# Mutating a minibinder against FliT

The target is the flagellar protein FliT from Chitinibacter.

Target sequence: MAVFEQTIAAHCALQQQLEYTLTLARTEQWDELHERVPALVAQMQSLPVALGGLNPAQQQQLAVCIQRTDELIQALQPVLQNWQTELARLLSNLNTEQKVHNAYQVRF

Starting binder sequence: SDTLKELRRILRKLLKNVDPEASEDQFENLEYPFLSFEDLYEIKKEYKYYKEIVTNPGYSEEAKEEAYKELRKLKRKVQ

Here is the predicted structure of the unmutated complex.
């Protein structure tokens, strides 16, 4: 298999992993997502960087692949923003909760 | 630490190597949550741990006071 075709196959495999990663994020599978992130980063870092001798059509095909991969990563941003917002909501009432707890303690 | 930014940096560099004339517009002006995924994951686990302490009558008042202190630290991290 030629180097260009191997590179495209590596990007396709990465895209499949990113689609699964996005599904994990959207369904709030925190532990599995946490376990998979290091392997995902390593897979990204292993992508061929320097490809000589690409004709213009091959350059465009690979550029589209890279841009699609980035679109999948961009889709994670609103999911993580929602997680941050929900954690902030969960933590928003702590002072009130503690004051109520302490008031019951004082009454007794 | 910010995994999303690092992954996009890798992809931007790959794109420039492959086609220096390709548009980079998609890589500009994206706003990320200020906390990384790893930060969010850690905060969620700590929240669950300390929230169990403050809600369970089996823990001492001293343990609950310490748990509230830790929960307030988490609140500052997400604000």
């Amino acid at each position: 298999m030629a180097v260009f075709e191997q590179t495209i196959a590596a990007h396709c495999a990465l895209q499949q992993q990113l689609e699964y990663t996005l599904t994990l994020a959207r369904t709030e599978q925190w532990d599995e997502l946490h376990e998979r992130v290091p392997a995902l980063v390593a897979q990204m870092q292993s992508l061929p960087v320097a490809l000589g001798g690409l004709n213009p059509a091959q350059q465009q095909q690979l550029a589209v692949c890279i841009q699609r991969t980035d679109e999948l990563i961009q889709a994670l941003q609103p999911v993580l923003q929602n997680w941050q917002t929900e954690l902030a909501r969960l933590l928003s009432n702590l002072n009130t909760e503690q004051k109520v707890h302490n008031a019951y303690q004082v009454r007794f | 630490s910010d995994t999303l930014k690092e992954l996009r940096r890798i992809l931007r560099k790959l794109l420039k190597n492959v086609d220096p004339e390709a548009s980079e517009d998609q890589f500009e002006n994206l706003e990320y949550p200020f906390l990384s995924f790893e930060d969010l994951y850690e905060i969620k686990k700590e929240y669950k741990y300390y929230k169990e302490i403050v809600t369970n009558p089996g823990y001492s008042e001293e343990a609950k006071e310490e748990a509230y202190k830790e929960l307030r630290k988490l609140k500052r991290k997400v604000q």

All structures here are computed, so every effect on binding is a prediction rather than a measurement.

Round 1. The binder mutations K13->E and L14->R come out ahead in the prediction, and this design becomes the current lead. R14 keeps leucine's packing against FliT's L47 and V49 and adds hydrogen bonds to the backbone of Q45 and L47, while E13 gains contact with V49. Arginine plausibly suits this helix end and loop, where backbone carbonyls can be exposed, though either mutation could contribute.

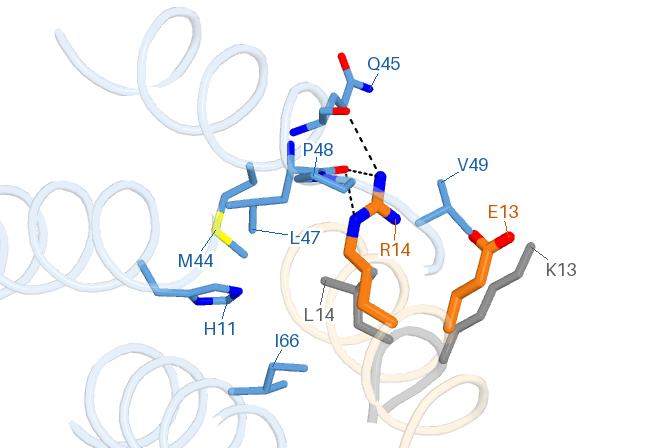
L14->R and K13->E near FliT's Q45, L47 and V49, with old side chains gray, new ones orange and target residues blue. In every panel, a dashed line is a polar contact in that particular model; the text counts only contacts that most of the models share.

Round 2. F37->I with K75->I ranks worse than the current lead. F37 lies against the target's L33, H34, V37, L80 and W83, whereas isoleucine reaches only V37 and L80, suggesting an underfilled pocket. I75 stays on target L91 but trades L94 for N95.

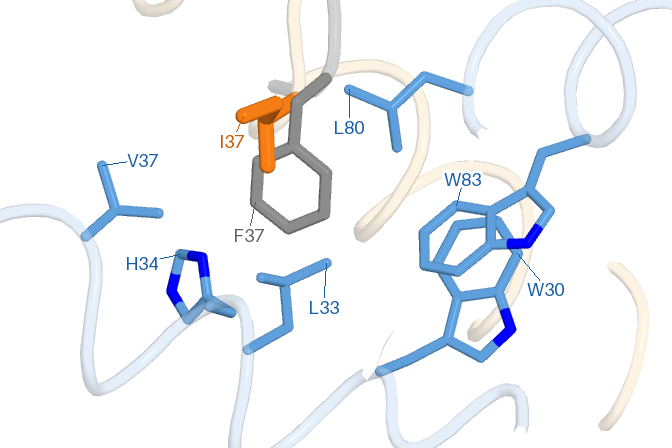
F37->I among FliT's L33, H34, V37, L80 and W83.

Round 3. L7->E and I10->F leave the ranking about level and are not kept. In the binder's first helix, E7 retains FliT's V41 and M44 but loses I73, and position 10 shifts from M44 to Q45. A new hydrogen bond from binder E38 to target H34 may offset the lost packing.

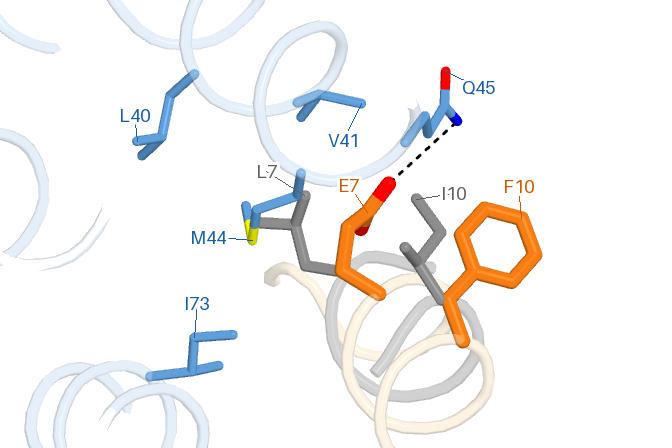
L7->E and I10->F beside FliT's V41, M44, Q45 and I73.

Round 4. Combining L11->A and F34->I is inferior by the score. L11 nestles among target M44, I66, T69, D70 and I73; alanine touches only D70, probably leaving a hydrophobic gap. In the binder's loop, I34 meets target Q81 as phenylalanine does.

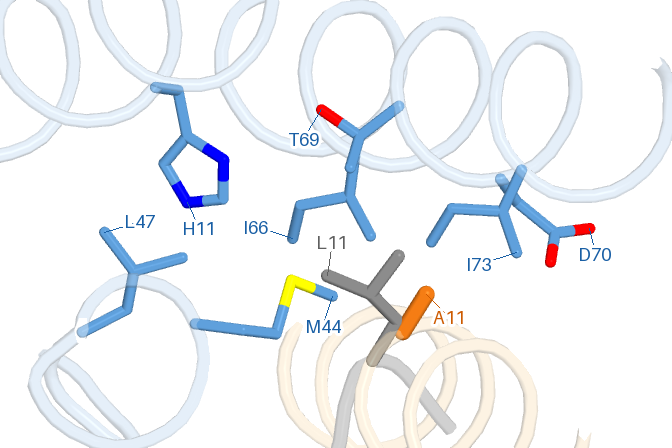
L11->A facing FliT's M44, I66, D70 and I73.

Round 5. E13->N plus K75->D ranks about the same, so the current lead stands. N13 only grazes FliT's V49, and D75 keeps L91 while losing L94. Neither original side chain seems essential, which hints that R14 matters more than E13 in round 1.

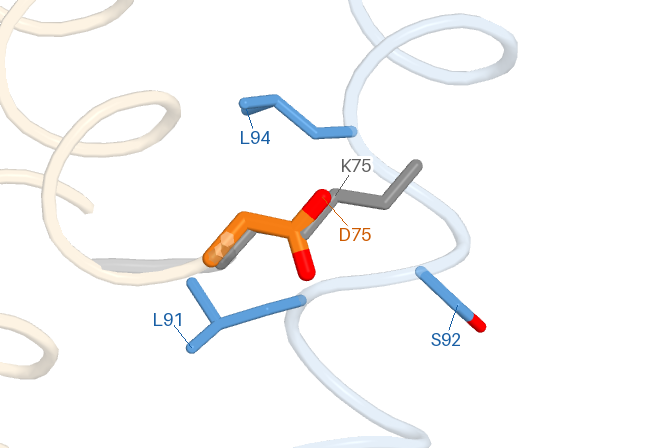
K75->D near FliT's L91, S92 and L94.

Round 6. With N17->E and Q26->K, the design comes out far behind in the prediction. Q26, in the second helix, rests on target Q67 and hydrogen-bonds to D70; lysine loses the bond and most of the packing, despite a charge that might attract D70. E17 moves a hydrogen bond from the backbone of target V49 to that of A50. Polar geometry may count for more than charge here.

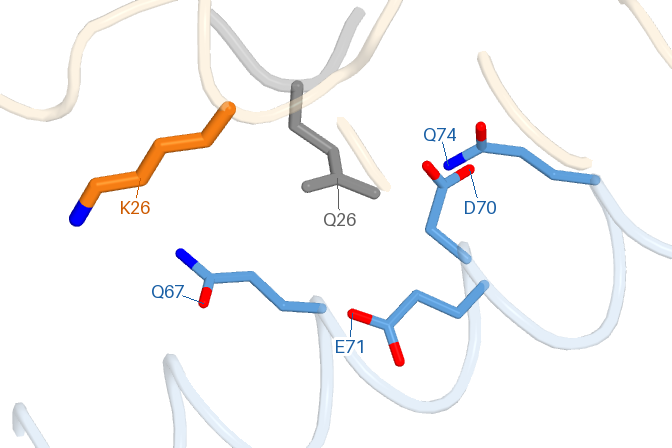
Q26->K beside FliT's Q67 and D70.

Round 7. F34->L and Y41->H rank worse. In the third helix, H41 preserves the hydrogen bond to FliT's D31 and contact with W30 and H34, but no longer packs against D31. L34 loses target Q81. The smaller side chains may cover the surface less well.

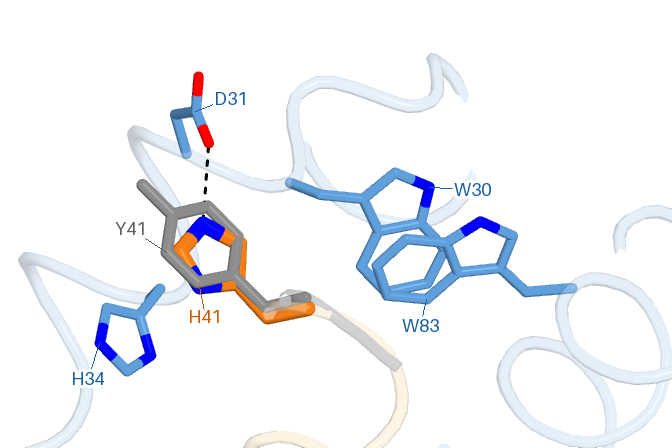
Y41->H among FliT's W30, D31 and H34.

Round 8. The pair L15->Y and N17->D is inferior by the score. Y15 keeps leucine's contacts with target A63 and I66, while D17 bonds to the backbone of A50 and L51 instead of V49. Binder Q26 also loses FliT's Q67 and D70, so some of the cost may be indirect.

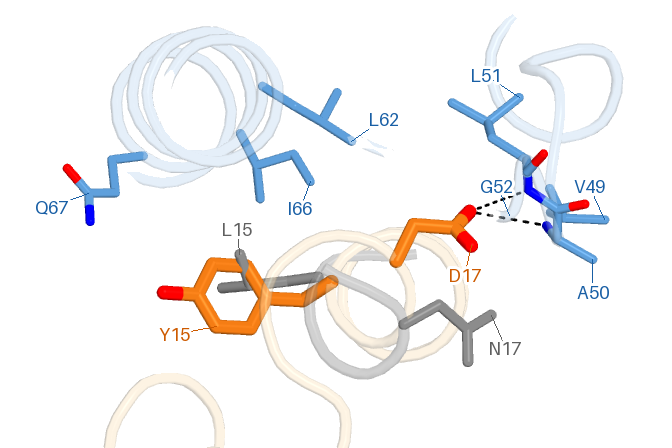
N17->D and L15->Y near FliT's V49, A50, L51 and I66.

Round 9. F34->K with E61->I roughly ties the current lead and is set aside. I61, in the fourth helix, gives up hydrogen bonds to target H101 and Q105 but still touches Q105, and K34 loses Q81. These contacts appear dispensable, unless new packing elsewhere compensates.

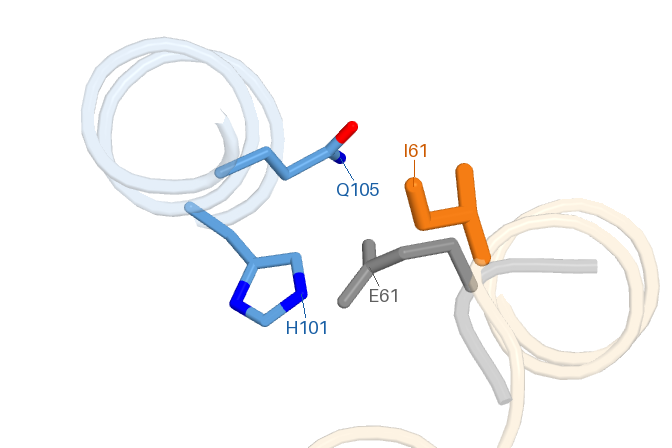
E61->I beside FliT's H101 and Q105.

Round 10. L15->A and K75->R come out behind in the prediction. A15 holds FliT's I66 but loses A63, and R75 holds L91 but loses L94. Since round 5 tolerates that loss of L94, the shortened side chain at 15 is the likelier cause, though it is not tested alone.

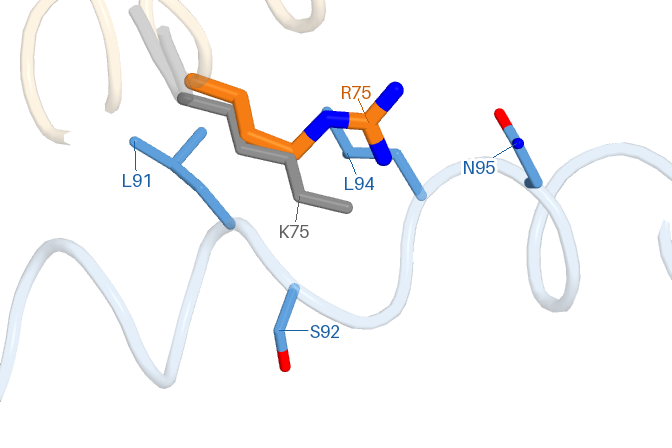
K75->R near FliT's L91, L94 and N95.

Round 11. Introducing F27->W and Y32->H makes the design rank worse. W27 still lies against target D70, but neighboring binder Q26 loses its hydrogen bond to that residue, perhaps disturbed by the larger ring. H32 retains little of tyrosine's contact with target Q77.

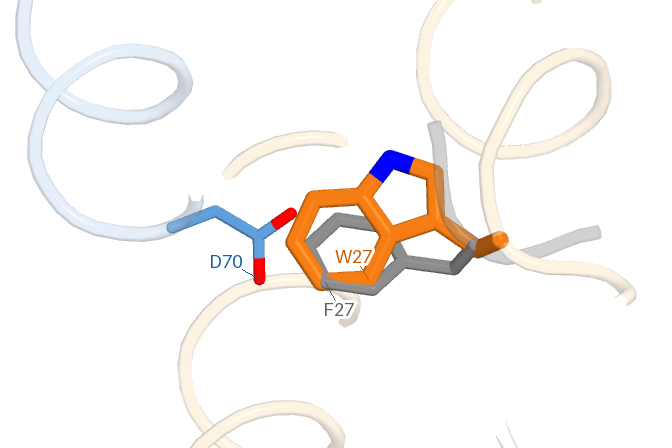
F27->W next to FliT's D70.

Round 12. R14->I together with K44->V is inferior by the score. I14 packs against FliT's L47, V49 and now I66, but its side chain cannot make arginine's hydrogen bonds. V44 keeps target W30 and adds L87. The new hydrophobic contacts apparently fail to repay the lost bonds and losses in packing elsewhere along the first helix.

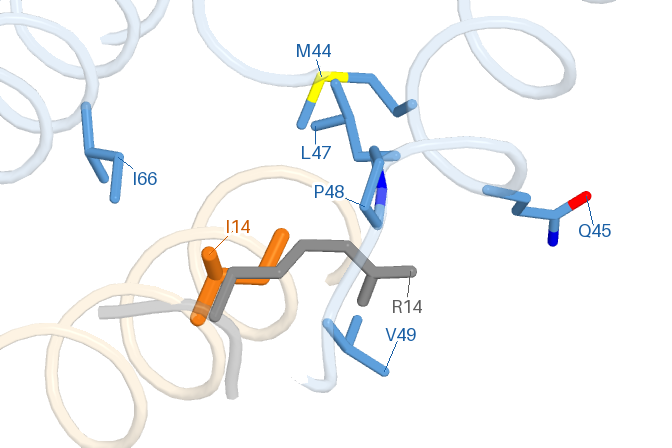
R14->I among FliT's Q45, L47, V49 and I66.

Round 13. R14->W and K51->E rank far worse. Tryptophan spreads across the target's H11, L14, M44, L47, V49 and I66, yet forfeits the bonds to its backbone. E51 loses the salt bridge to target E97 and may repel it. Either loss could outweigh the broader packing.

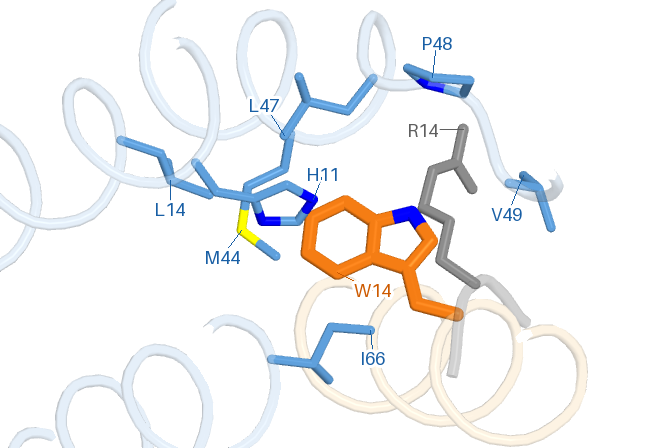
R14->W among FliT's H11, M44, L47, V49 and I66.

Round 14. I10->M with K44->S is superior by the score, and both mutations join the current lead. Flexible M10 keeps FliT's M44 and also reaches Q45. S44 touches target W83 instead of W30, while binder F37 gains W30 and binder L40 gains W83. The small serine may let the third helix settle closer, but the two mutations' effects cannot be separated.

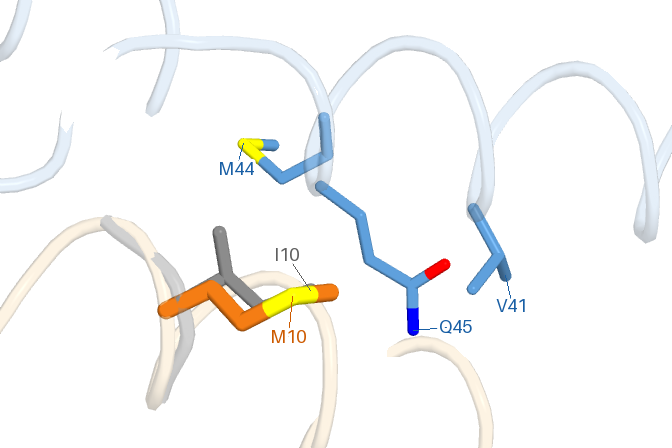
I10->M beside FliT's V41, M44 and Q45.

Round 15. M10->F and F34->M finish about even with the new current lead and are not carried forward. F10 covers the same target residues, M44 and Q45, so a ring seems acceptable here. M34 gains FliT's L80 and Q81 without evident benefit.

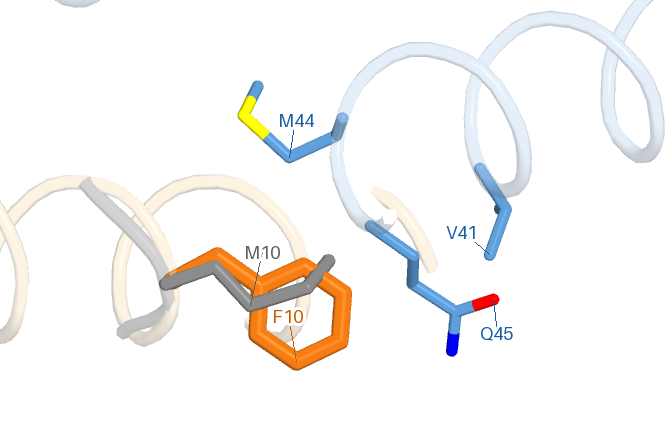
M10->F near FliT's V41, M44 and Q45.

Round 16. F27->Y plus Y68->M comes out behind in the prediction. Y27 loses steady contact with target D70, and position 68 moves from Q98 to L94. The links from binder K51 to target E97 and binder E61 to target H101 also disappear, suggesting a wider shift around position 68.

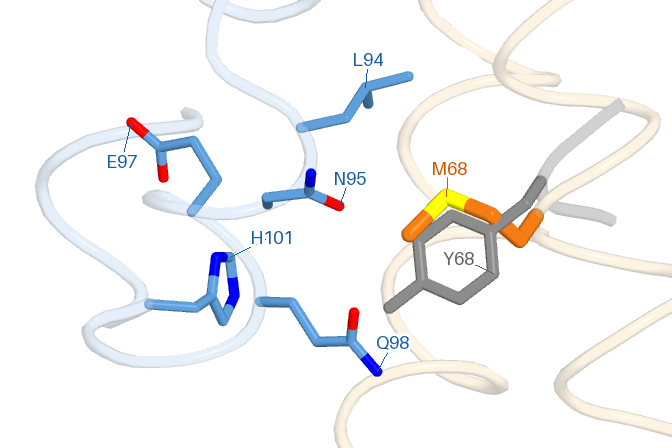
Y68->M near FliT's L94, E97, Q98 and H101.

Round 17. The design carrying L11->V and F34->W ranks worse. V11 trades FliT's I66 for I73, W34 packs against Q81 and Q84, and binder Q26 loses target Q67 and D70. As with alanine in round 4, a shorter residue at 11 may seat the helix less well, although both rounds also alter position 34.

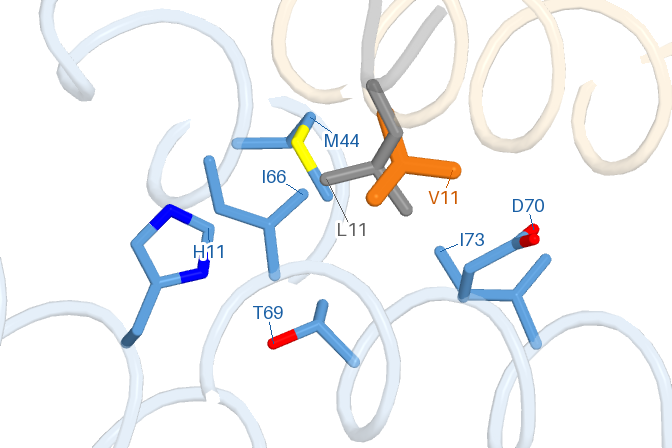
L11->V facing FliT's M44, I66, D70 and I73.

Round 18. Q26->E and Y41->F prove inferior by the score. Both keep their packing but lose a hydrogen bond, to target D70 and D31 respectively. Each mutation removes a donor facing an aspartate, a plausible cost, and binder K45 also loses its salt bridge to D31.

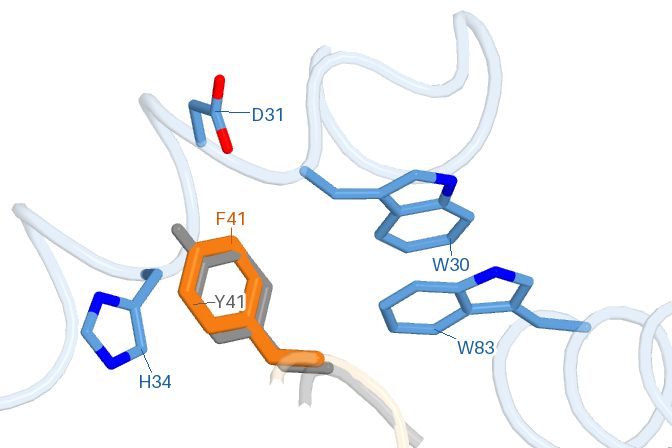
Y41->F among FliT's W30, D31, H34 and W83.

Round 19. R14->Y with F27->M ranks worse. Y14 packs against FliT's L47, V49 and I66 and bonds to the backbone of P48, apparently a poor substitute for arginine's bonds to M44 and L47. M27 still touches target D70, while binder N17 loses its bond to target V49.

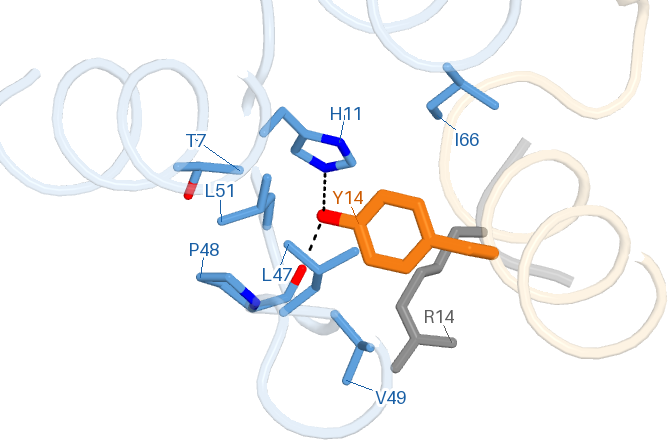
R14->Y near FliT's L47, P48, V49 and I66.

The best design is that of round 14, carrying I10->M, K13->E, L14->R and K44->S. It ranks far better than the start, and its interface is predicted with confidence.

Final binder sequence: SDTLKELRRMLRERLKNVDPEASEDQFENLEYPFLSFEDLYEISKEYKYYKEIVTNPGYSEEAKEEAYKELRKLKRKVQ

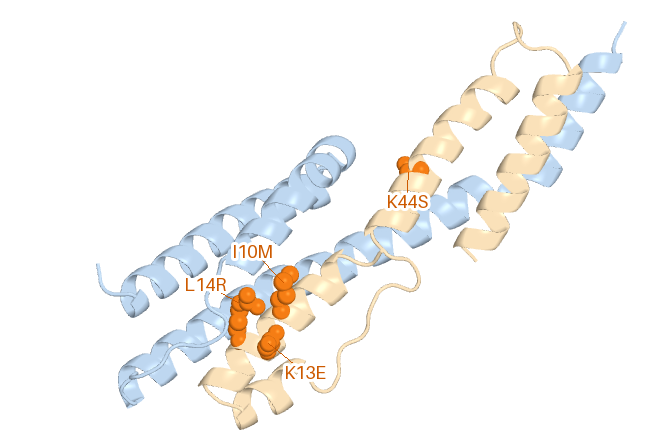
The final complex, with FliT pale blue, the binder pale orange and side chains that differ from the start as orange spheres.

Against FliT, the predictions favor well-filled hydrophobic sites bordered by hydrogen-bond donors, although paired mutations make each assignment an inference. The binder's packing appears to rest on leucines at 11 and 15, against the target helix around I66, and on phenylalanine at 37, beside target V37, L80 and W83. Methionine at 10 paired with a small serine at 44 is also favored.

For polar contacts, the predictions favor binder R14 and N17 facing the target backbone from M44 to V49, binder Q26 and Y41 donating to target D70 and D31, and binder K51 opposite target E97. Binder positions 13, 34, 61 and 75 each tolerate at least one substitution. The changes to avoid, by these predictions, are shrinking the hydrophobic anchors, replacing binder F27, placing acids opposite FliT's acids, and trading arginine's hydrogen bonds to the target backbone for hydrophobic bulk.